# Shaping a minibinder for a polar site on an ArsR regulator

A polar protein surface poses a hard chemical problem: its groups already interact well with water, and a binder must make up for each such interaction it displaces. The site considered here, on an ArsR family DNA-binding transcriptional regulator from Breznakia, presents serines, a glutamine and a histidine beside a stretch of lysines and arginines, with little nonpolar surface.

The target sequence: MENRKADECQHTQFQRVDELDAVEAEELAIFFKMYADATRLKILHVLFKGEMCVQCIADELEMSQSAISHQLAILKRNRIIKSRRDKKNMFYSLDDRHIELIFNAAYEHMKE

The starting design, a helical minibinder of 68 residues: SSEEREDLMEFVKALGANMRENGLAVSAEDRALLVLLLTEYNGGDRERAERQAPAIIEKLRRAIRESQ

Here is the predicted structure of the unmutated complex.
């Protein structure tokens, strides 16, 4: 049983994607399209610090609340961010740690 | 679609905030975004969304006037 296969990614902490079917490729493309917008990237960056409401995000980015609310709806529907309600206010945060990790990996590559 | 309803309600709230700051004006862009979210809420029925958008904007105008 086995031996660690020398030609596969058993030597790494991360599992390789060996097969990517057409449905998975399309879903992954949609996921990356959420990062392909400057305003959405700015929203994600602001959310690195923790959860925020629409007004605070809009104030930080110097944009209208309606423009921010629209982008948050897109990100939420695509599971890039999540929301929770506290009384009259909705608060938004990154869906999980992978969202920030992907952002930072892409940024690091761009700066090389 | 509870998520679609929440997104719509949050946008309407944000639209009202903008209207308070800008003299009850609604930009063409914000009107188009409202129709988009209403279309999704109505299961893709754009004609219904286009009828609803002016009514929602007018309800917002009235609510803001009554609160000032």

Every structure and every effect on binding described here comes from a computed prediction of the interface, and none is measured.

## The middle of the binder's first helix

Trial 1 combines p.Phe11Leu and p.Ala14Asn in binder helix 1. Phe11 lies against the target's Ser66 and His70 and makes a backbone hydrogen bond to Ser69, while Ala14 rests on the target's Gln65 and Ser66. Predicted binding is far weaker than for the start, and the variant has no reliable placement. Losing the flat ring or crowding the alanine's space could each be responsible.

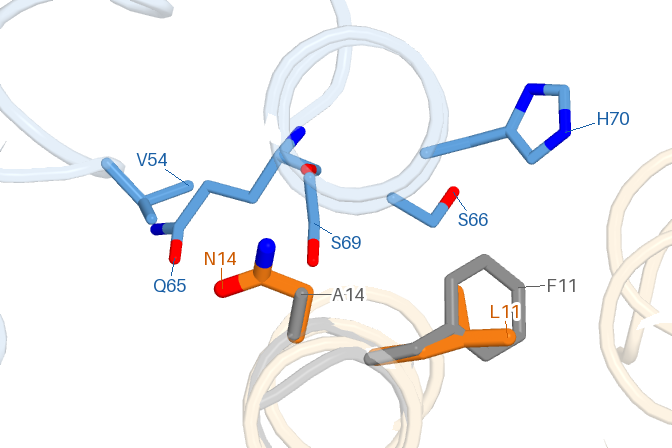
The swaps p.Phe11Leu and p.Ala14Asn are overlaid on the earlier pose, with old side chains gray, new ones orange, and target residues, including Gln65, Ser66 and His70, blue. The close-ups each come from a single predicted structure, whose polar contacts are dashed; some don't hold up in repeat predictions, and the text doesn't count them.

Trial 2 pairs p.Phe11Leu with p.Glu10Arg. The binder's Glu10 forms a salt bridge with the target's Arg85 and leans on Met90. The predicted loss is large, and the binding geometry is uncertain. Reversing a charge beside Arg85 probably turns attraction into repulsion, though the missing ring may also matter.

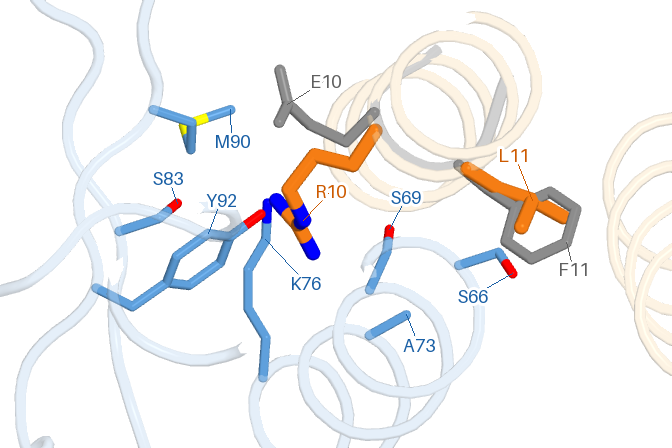
Laid onto the earlier pose, p.Glu10Arg and p.Phe11Leu appear with target Ser66, Ser69, Lys76 and Met90.

Trial 3 makes p.Asp7Asn and p.Ala14Leu. The binder's Asp7 touches the target's Ala73 and forms salt bridges with Lys76 and Arg77; Ala14 sits two turns further along. Predicted affinity is much lower, with no trustworthy pose. An amide cannot replace the aspartate's charge, and leucine may be too bulky for position 14.

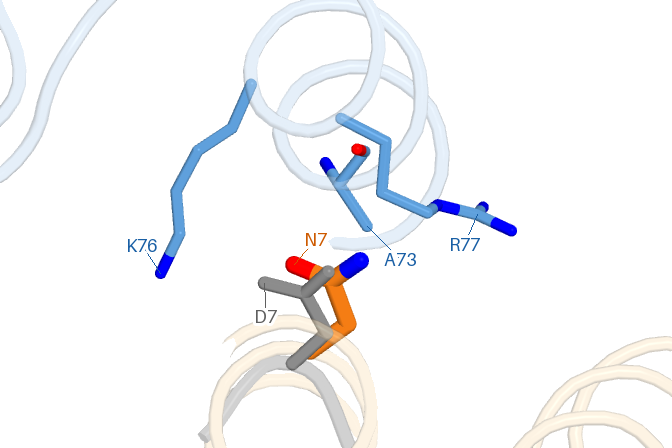
The swap p.Asp7Asn is superimposed on the earlier pose beside target Ala73, Lys76 and Arg77.

Trial 4 joins p.Asp7Asn to p.Glu10Met, changing partners of the target's Lys76, Arg77 and Arg85. A large predicted loss follows, again without a dependable structure. Neutralizing both acids plausibly removes much of the attraction to this basic patch. The start remains the running best.

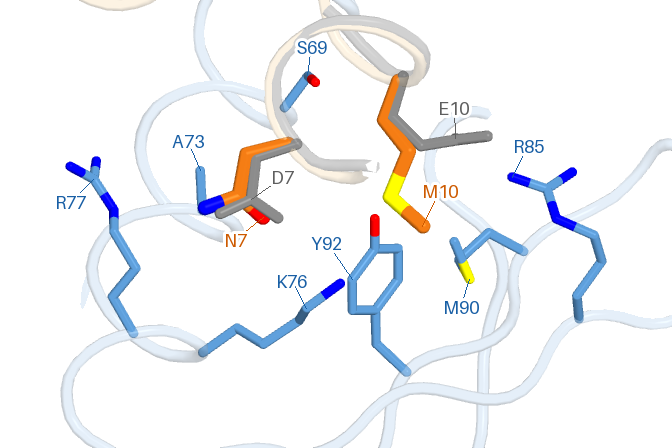
The earlier pose frames p.Asp7Asn and p.Glu10Met with target Lys76, Arg77, Arg85 and Met90.

## Around the target's His70 and Ser66

Trial 5 introduces p.Leu36Glu in binder helix 2, where the leucine only grazes the target's His70. Predicted binding is stronger, and the swap is carried forward. Glu36 hydrogen-bonds to His70, and the binder's Leu37 now settles against the same residue. The gain likely comes from turning a marginal contact into a polar bond with packing beside it.

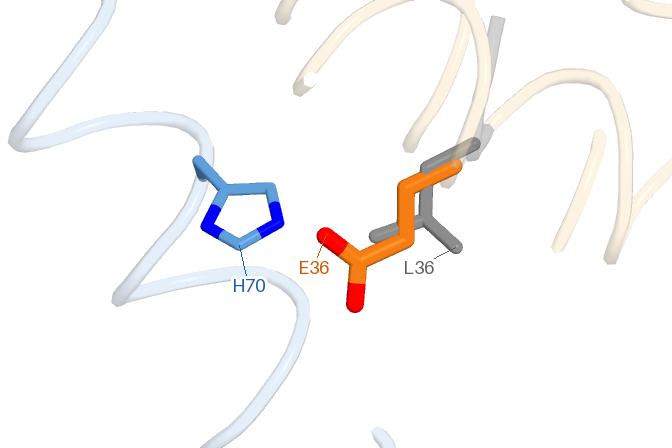
The swap p.Leu36Glu is shown beside target His70.

Trial 6 applies p.Glu10Arg and p.Ala14Tyr to this new running best, replacing the partner of the target's Arg85 and the methyl group next to its Gln65. Predicted affinity is far lower, and no convincing pose emerges. Charge repulsion and crowding are both reasonable suspects, but the pair cannot separate them.

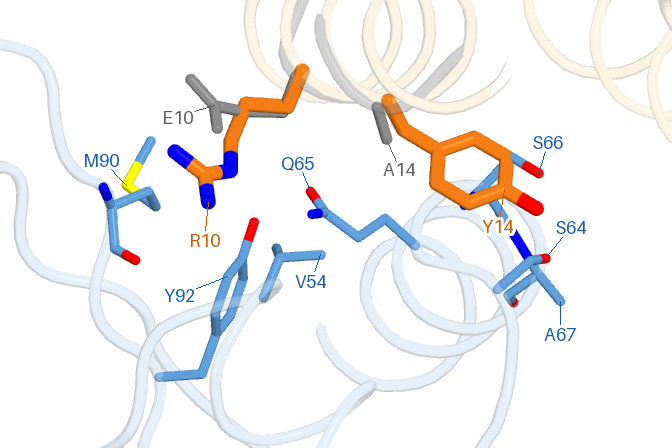
Overlaid on the earlier pose, p.Glu10Arg and p.Ala14Tyr appear with target Gln65, Ser66, Met90 and Tyr92.

Trial 7 brings together p.Asn18Asp and p.Tyr41Glu. In the running best, Asn18 just brushes the target's Ser64 and Ser66, while Tyr41 in helix 2 has no lasting target contact. The predicted gain is large, and both swaps are kept.

Asp18 nestles against the target's Ser64 and Gln65, hydrogen-bonding to the backbone of Gln65 and Ser66 and to the Ser66 side chain. Backbone NH groups at the start of a helix lack their usual partners, so a carboxylate suits them well. This capping probably explains the gain, although Glu41, still without a steady contact, could contribute through its charge. Meanwhile, the binder's Ala14 loses touch with Ser66, and its Glu36 and Leu37 release His70.

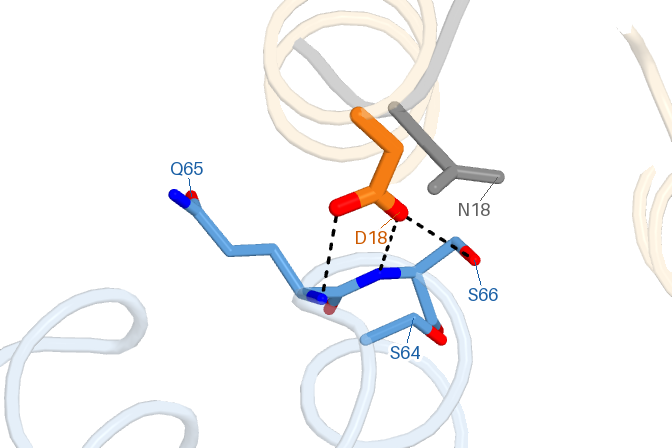
The swap p.Asn18Asp is drawn with target Ser64, Gln65 and Ser66.

Trial 8 tests p.Leu15Glu, at a helix 1 residue that hardly reaches the target's Ser66. Predicted binding is much weaker, and the variant cannot be placed reliably. So faint a contact does not explain the result; the leucine may instead help hold the binder's helices together.

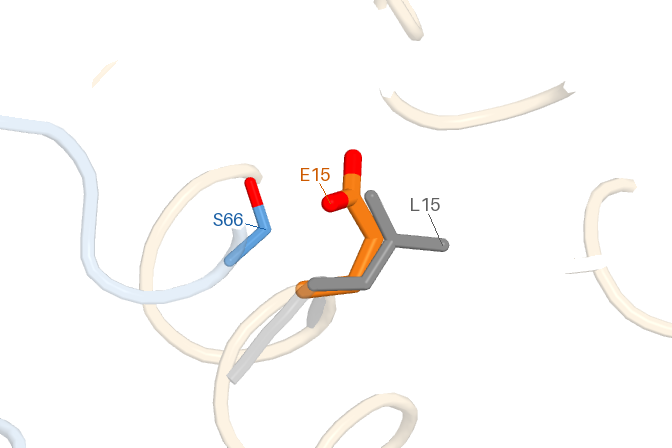
The swap p.Leu15Glu is laid onto the earlier pose near target Ser66.

Trial 9 shortens one acid and lengthens another with p.Glu6Asp and p.Asp18Glu. The binder's Glu6 pairs with the target's Lys76 and Arg85 and touches Met90, while Asp18 supplies the helix cap. The result is a large predicted loss.

Asp6 no longer reaches Lys76, the binder's Glu10 loses its bridge to Arg85, and Glu18 merely rests on the target's Ser64. Renewed contacts from the binder's Glu36 and Leu37 to His70 do not compensate. Since both swaps preserve charge, side-chain length appears to matter at one or both positions.

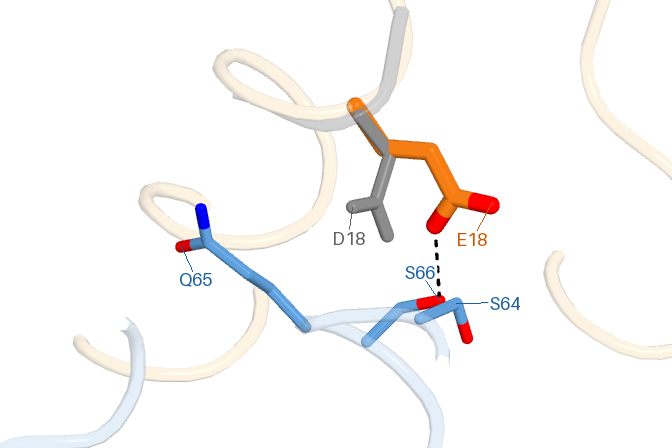
Target Ser64, Gln65 and Ser66 are shown around p.Asp18Glu.

## Side chains along helices 1 and 2

Trial 10 combines p.Glu3Asp and p.Glu10Gln. The binder's Glu3 now lies along the target's Lys76 and Arg77 and forms a salt bridge with Arg79, while Glu10 pairs with Arg85. Predicted affinity is lower. Asp3 retains only a glancing contact with Lys76, and Gln10 stays on the target's Met90 without the bridge. Either lost charge pair could account for the decline.

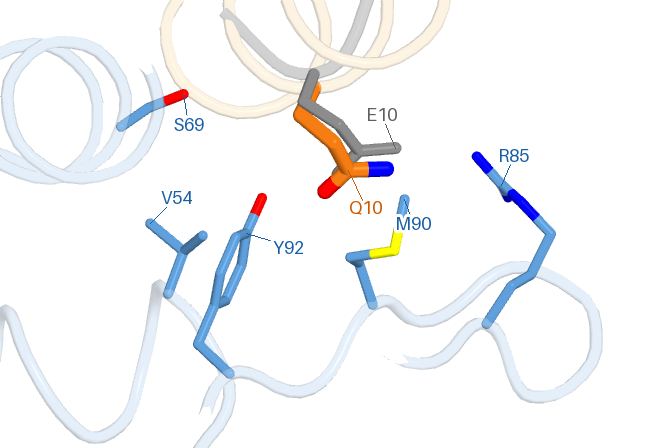
The swap p.Glu10Gln appears with target Arg85, Met90 and Tyr92.

Trial 11 makes p.Glu3Gln and p.Ala14His, altering the residues that meet the target's Arg79 and Gln65, respectively. Predicted binding is far weaker. Gln3 loses the salt bridge, yet His14 touches the target's Val54, Gln65 and Ser69 and hydrogen-bonds to Gln65, and the binder's Glu36 and Leu37 regain His70. Added contacts need not be beneficial: fitting in the ring, or losing the charge, may cost more than they return.

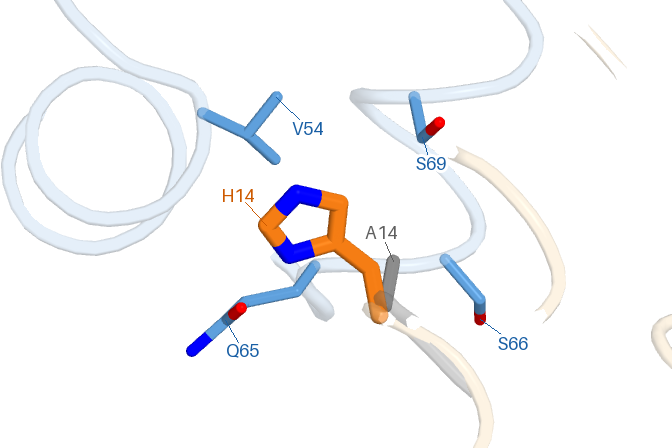
The swap p.Ala14His is drawn among target Val54, Gln65, Ser66 and Ser69.

Trial 12 pairs p.Phe11Glu with p.Glu41Phe. The binder's Phe11 covers the target's Ser66 and His70, whereas Glu41 has no regular partner on the target. There is a large predicted loss and no credible pose. Putting a charge where the ring sat seems the likelier cause, though neither swap is tested alone.

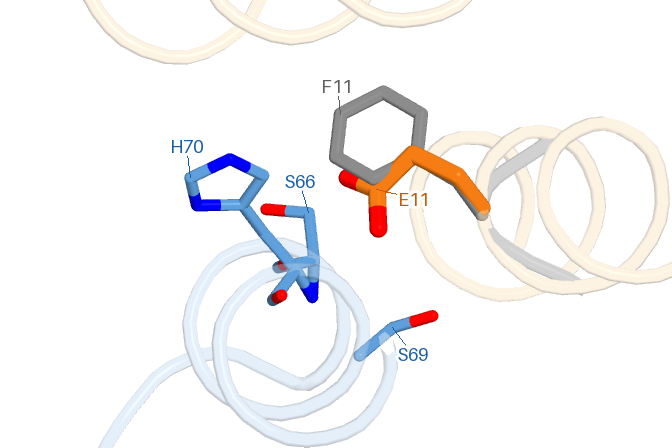
Set onto the earlier pose, p.Phe11Glu appears with target Ser66, Ser69 and His70.

Trial 13 makes the single swap p.Leu33Glu in helix 2, where the leucine presses against the target's His70. Predicted affinity is much lower. Glu33 keeps that contact and adds a hydrogen bond, but the binder's Phe11 comes away from His70, and its Asp7 loses packing against the target's Arg77. The long, charged side chain may gain its bond at the expense of how helix 1 is seated.

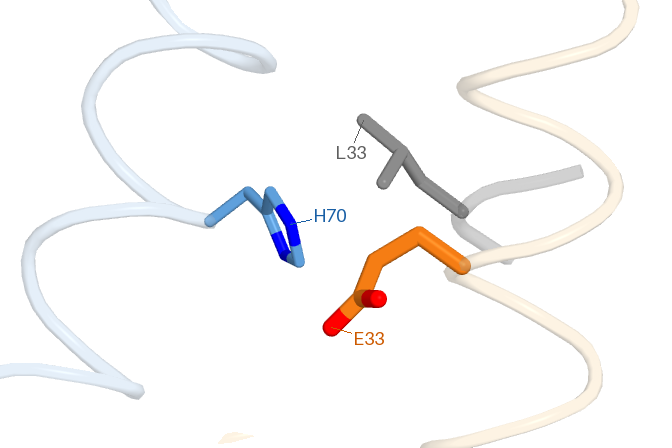
Target His70 is shown next to p.Leu33Glu.

## The binding face and its surroundings

Trial 14 tries p.Arg48Lys in binder helix 3, at a position with no sustained target contact. Predicted binding is essentially unchanged, and the swap is not kept. Lysine also leaves the target alone and preserves the charge, which probably explains the indifference.

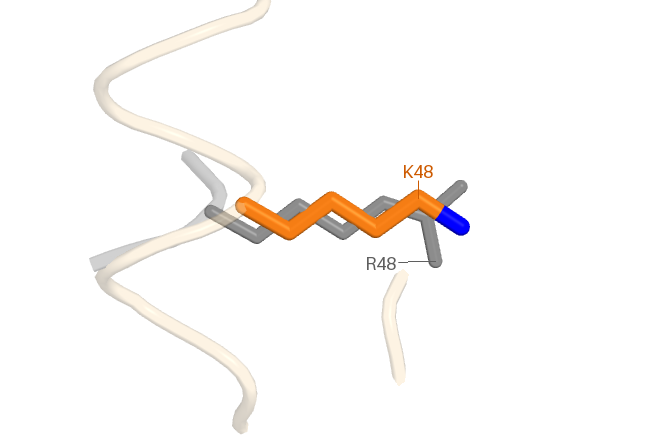
The swap p.Arg48Lys is shown with no target residue near enough to draw.

Trial 15 combines p.Glu4Asp and p.Ala17Gln in helix 1. The old residues only skim the target's Arg77 and Gln65, respectively. The outcome is a predicted loss. Asp4 remains marginal and Gln17 lies against Gln65, while the binder's Asp7 loses its packing against Arg77. A small shift of the helix is possible, but the contacts offer no clear explanation.

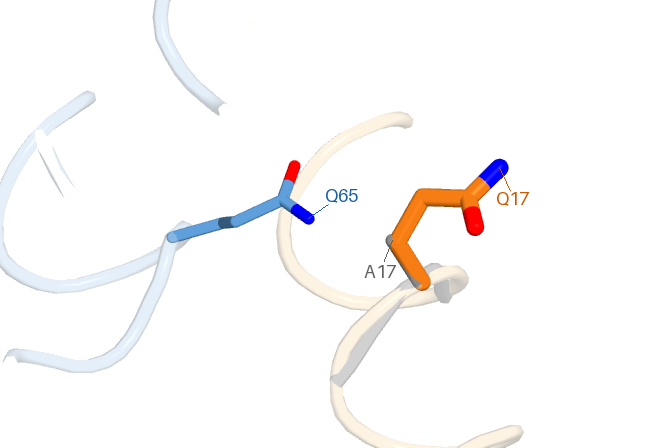
The swap p.Ala17Gln appears beside target Gln65.

Trial 16 introduces p.Glu10Pro, replacing an acid that meets the target's Arg85 and Met90. Predicted binding is far weaker. Pro10 makes only faint contact with the target's Ser69, Met90 and Tyr92. The binder's Glu6 also loses Arg85 and Met90, and its Glu3 stops resting on Lys76. Proline lacks both the charge and a backbone NH, so it probably distorts the helix as well as removing a salt bridge.

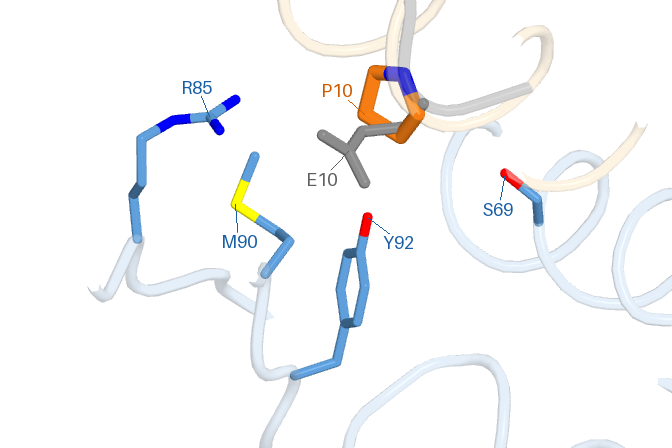
The swap p.Glu10Pro is drawn with target Ser69, Arg85, Met90 and Tyr92.

Trial 17 joins p.Leu33Thr to p.Ala63Glu. The binder's Leu33 sits against the target's His70, while Ala63 in helix 3 has no steady target contact. Predicted affinity is higher, and this variant becomes the running best.

Thr33 both touches His70 and hydrogen-bonds to it, and the binder's Glu36 recovers its own bond there. Asp7 again loses packing against the target's Arg77, but Phe11 stays on His70, unlike in trial 13. A compact, neutral side chain may therefore supply the bond without disturbing the ring. Glu63 finds no target partner, yet a contribution from it cannot be excluded.

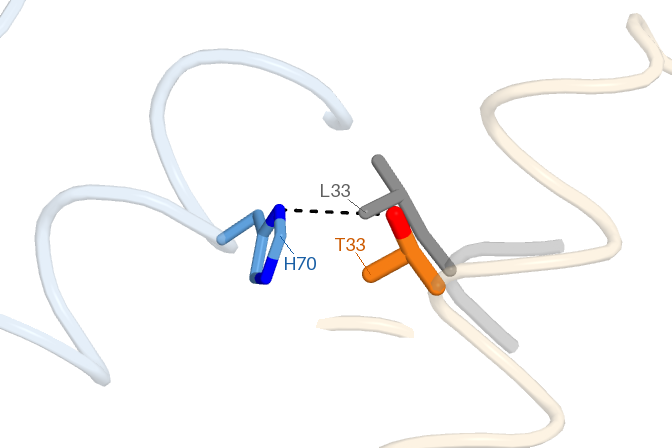
The swap p.Leu33Thr is shown with target His70.

Trial 18 reverses a charge in helix 1 with p.Glu21Lys, where the glutamate has no persistent target contact. Predicted affinity stays about the same, and the running best is unchanged. Lys21 scarcely reaches the target's Asp59, probably too loosely for the opposite charges to help.

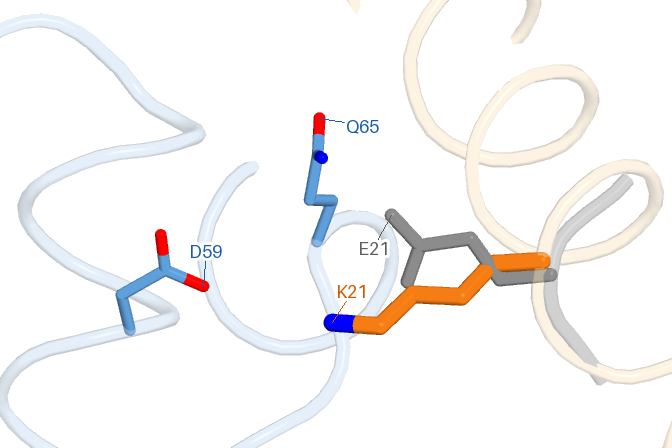
The swap p.Glu21Lys appears with target Asp59 and Gln65.

## The interface as a whole

The best design overall comes from trial 17 and carries p.Asn18Asp, p.Leu33Thr, p.Leu36Glu, p.Tyr41Glu and p.Ala63Glu. Its interface is modelled with confidence, and its predicted binding is far stronger than that of the start.

The final sequence: SSEEREDLMEFVKALGADMRENGLAVSAEDRATLVELLTEENGGDRERAERQAPAIIEKLRREIRESQ

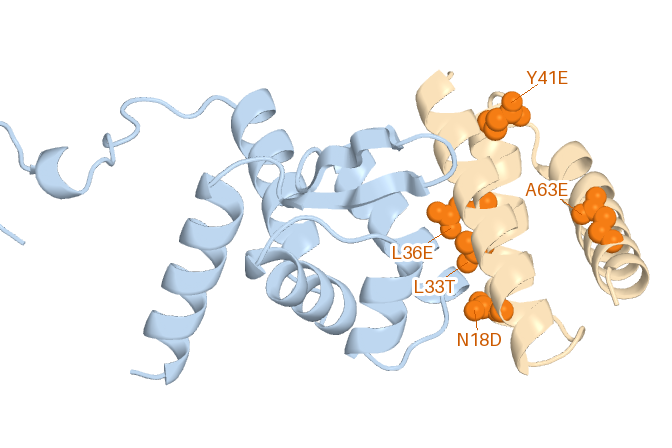
The whole final complex shows the target in pale blue and the binder in pale orange, with side chains that differ from the start as orange spheres.

The predictions favor an acidic stripe along binder helix 1: Glu3 for the target's Arg79, Glu6 for Lys76 and Arg85, Asp7 for Lys76 and Arg77, and Glu10 for Arg85, with Glu40 reaching Arg77 from helix 2. Further along, they favor a short carboxylate at binder position 18, capping the target helix at Gln65 and Ser66, while the binder's Asp30 also bonds to Ser66. Around the target's His70, the preferred arrangement is an aromatic ring at binder position 11, a small polar side chain at 33 and glutamate at 36.

The predictions also favor keeping binder position 14 small and 15 hydrophobic. They argue against neutralizing, reversing or resizing the helix 1 acids that face the target, against proline at 10, and against glutamate at 11, 15 or 33. Many of these preferences rest on paired swaps and remain tentative for any one position. Together they suggest that a new polar contact improves predicted binding when its geometry fits and the main existing contacts survive.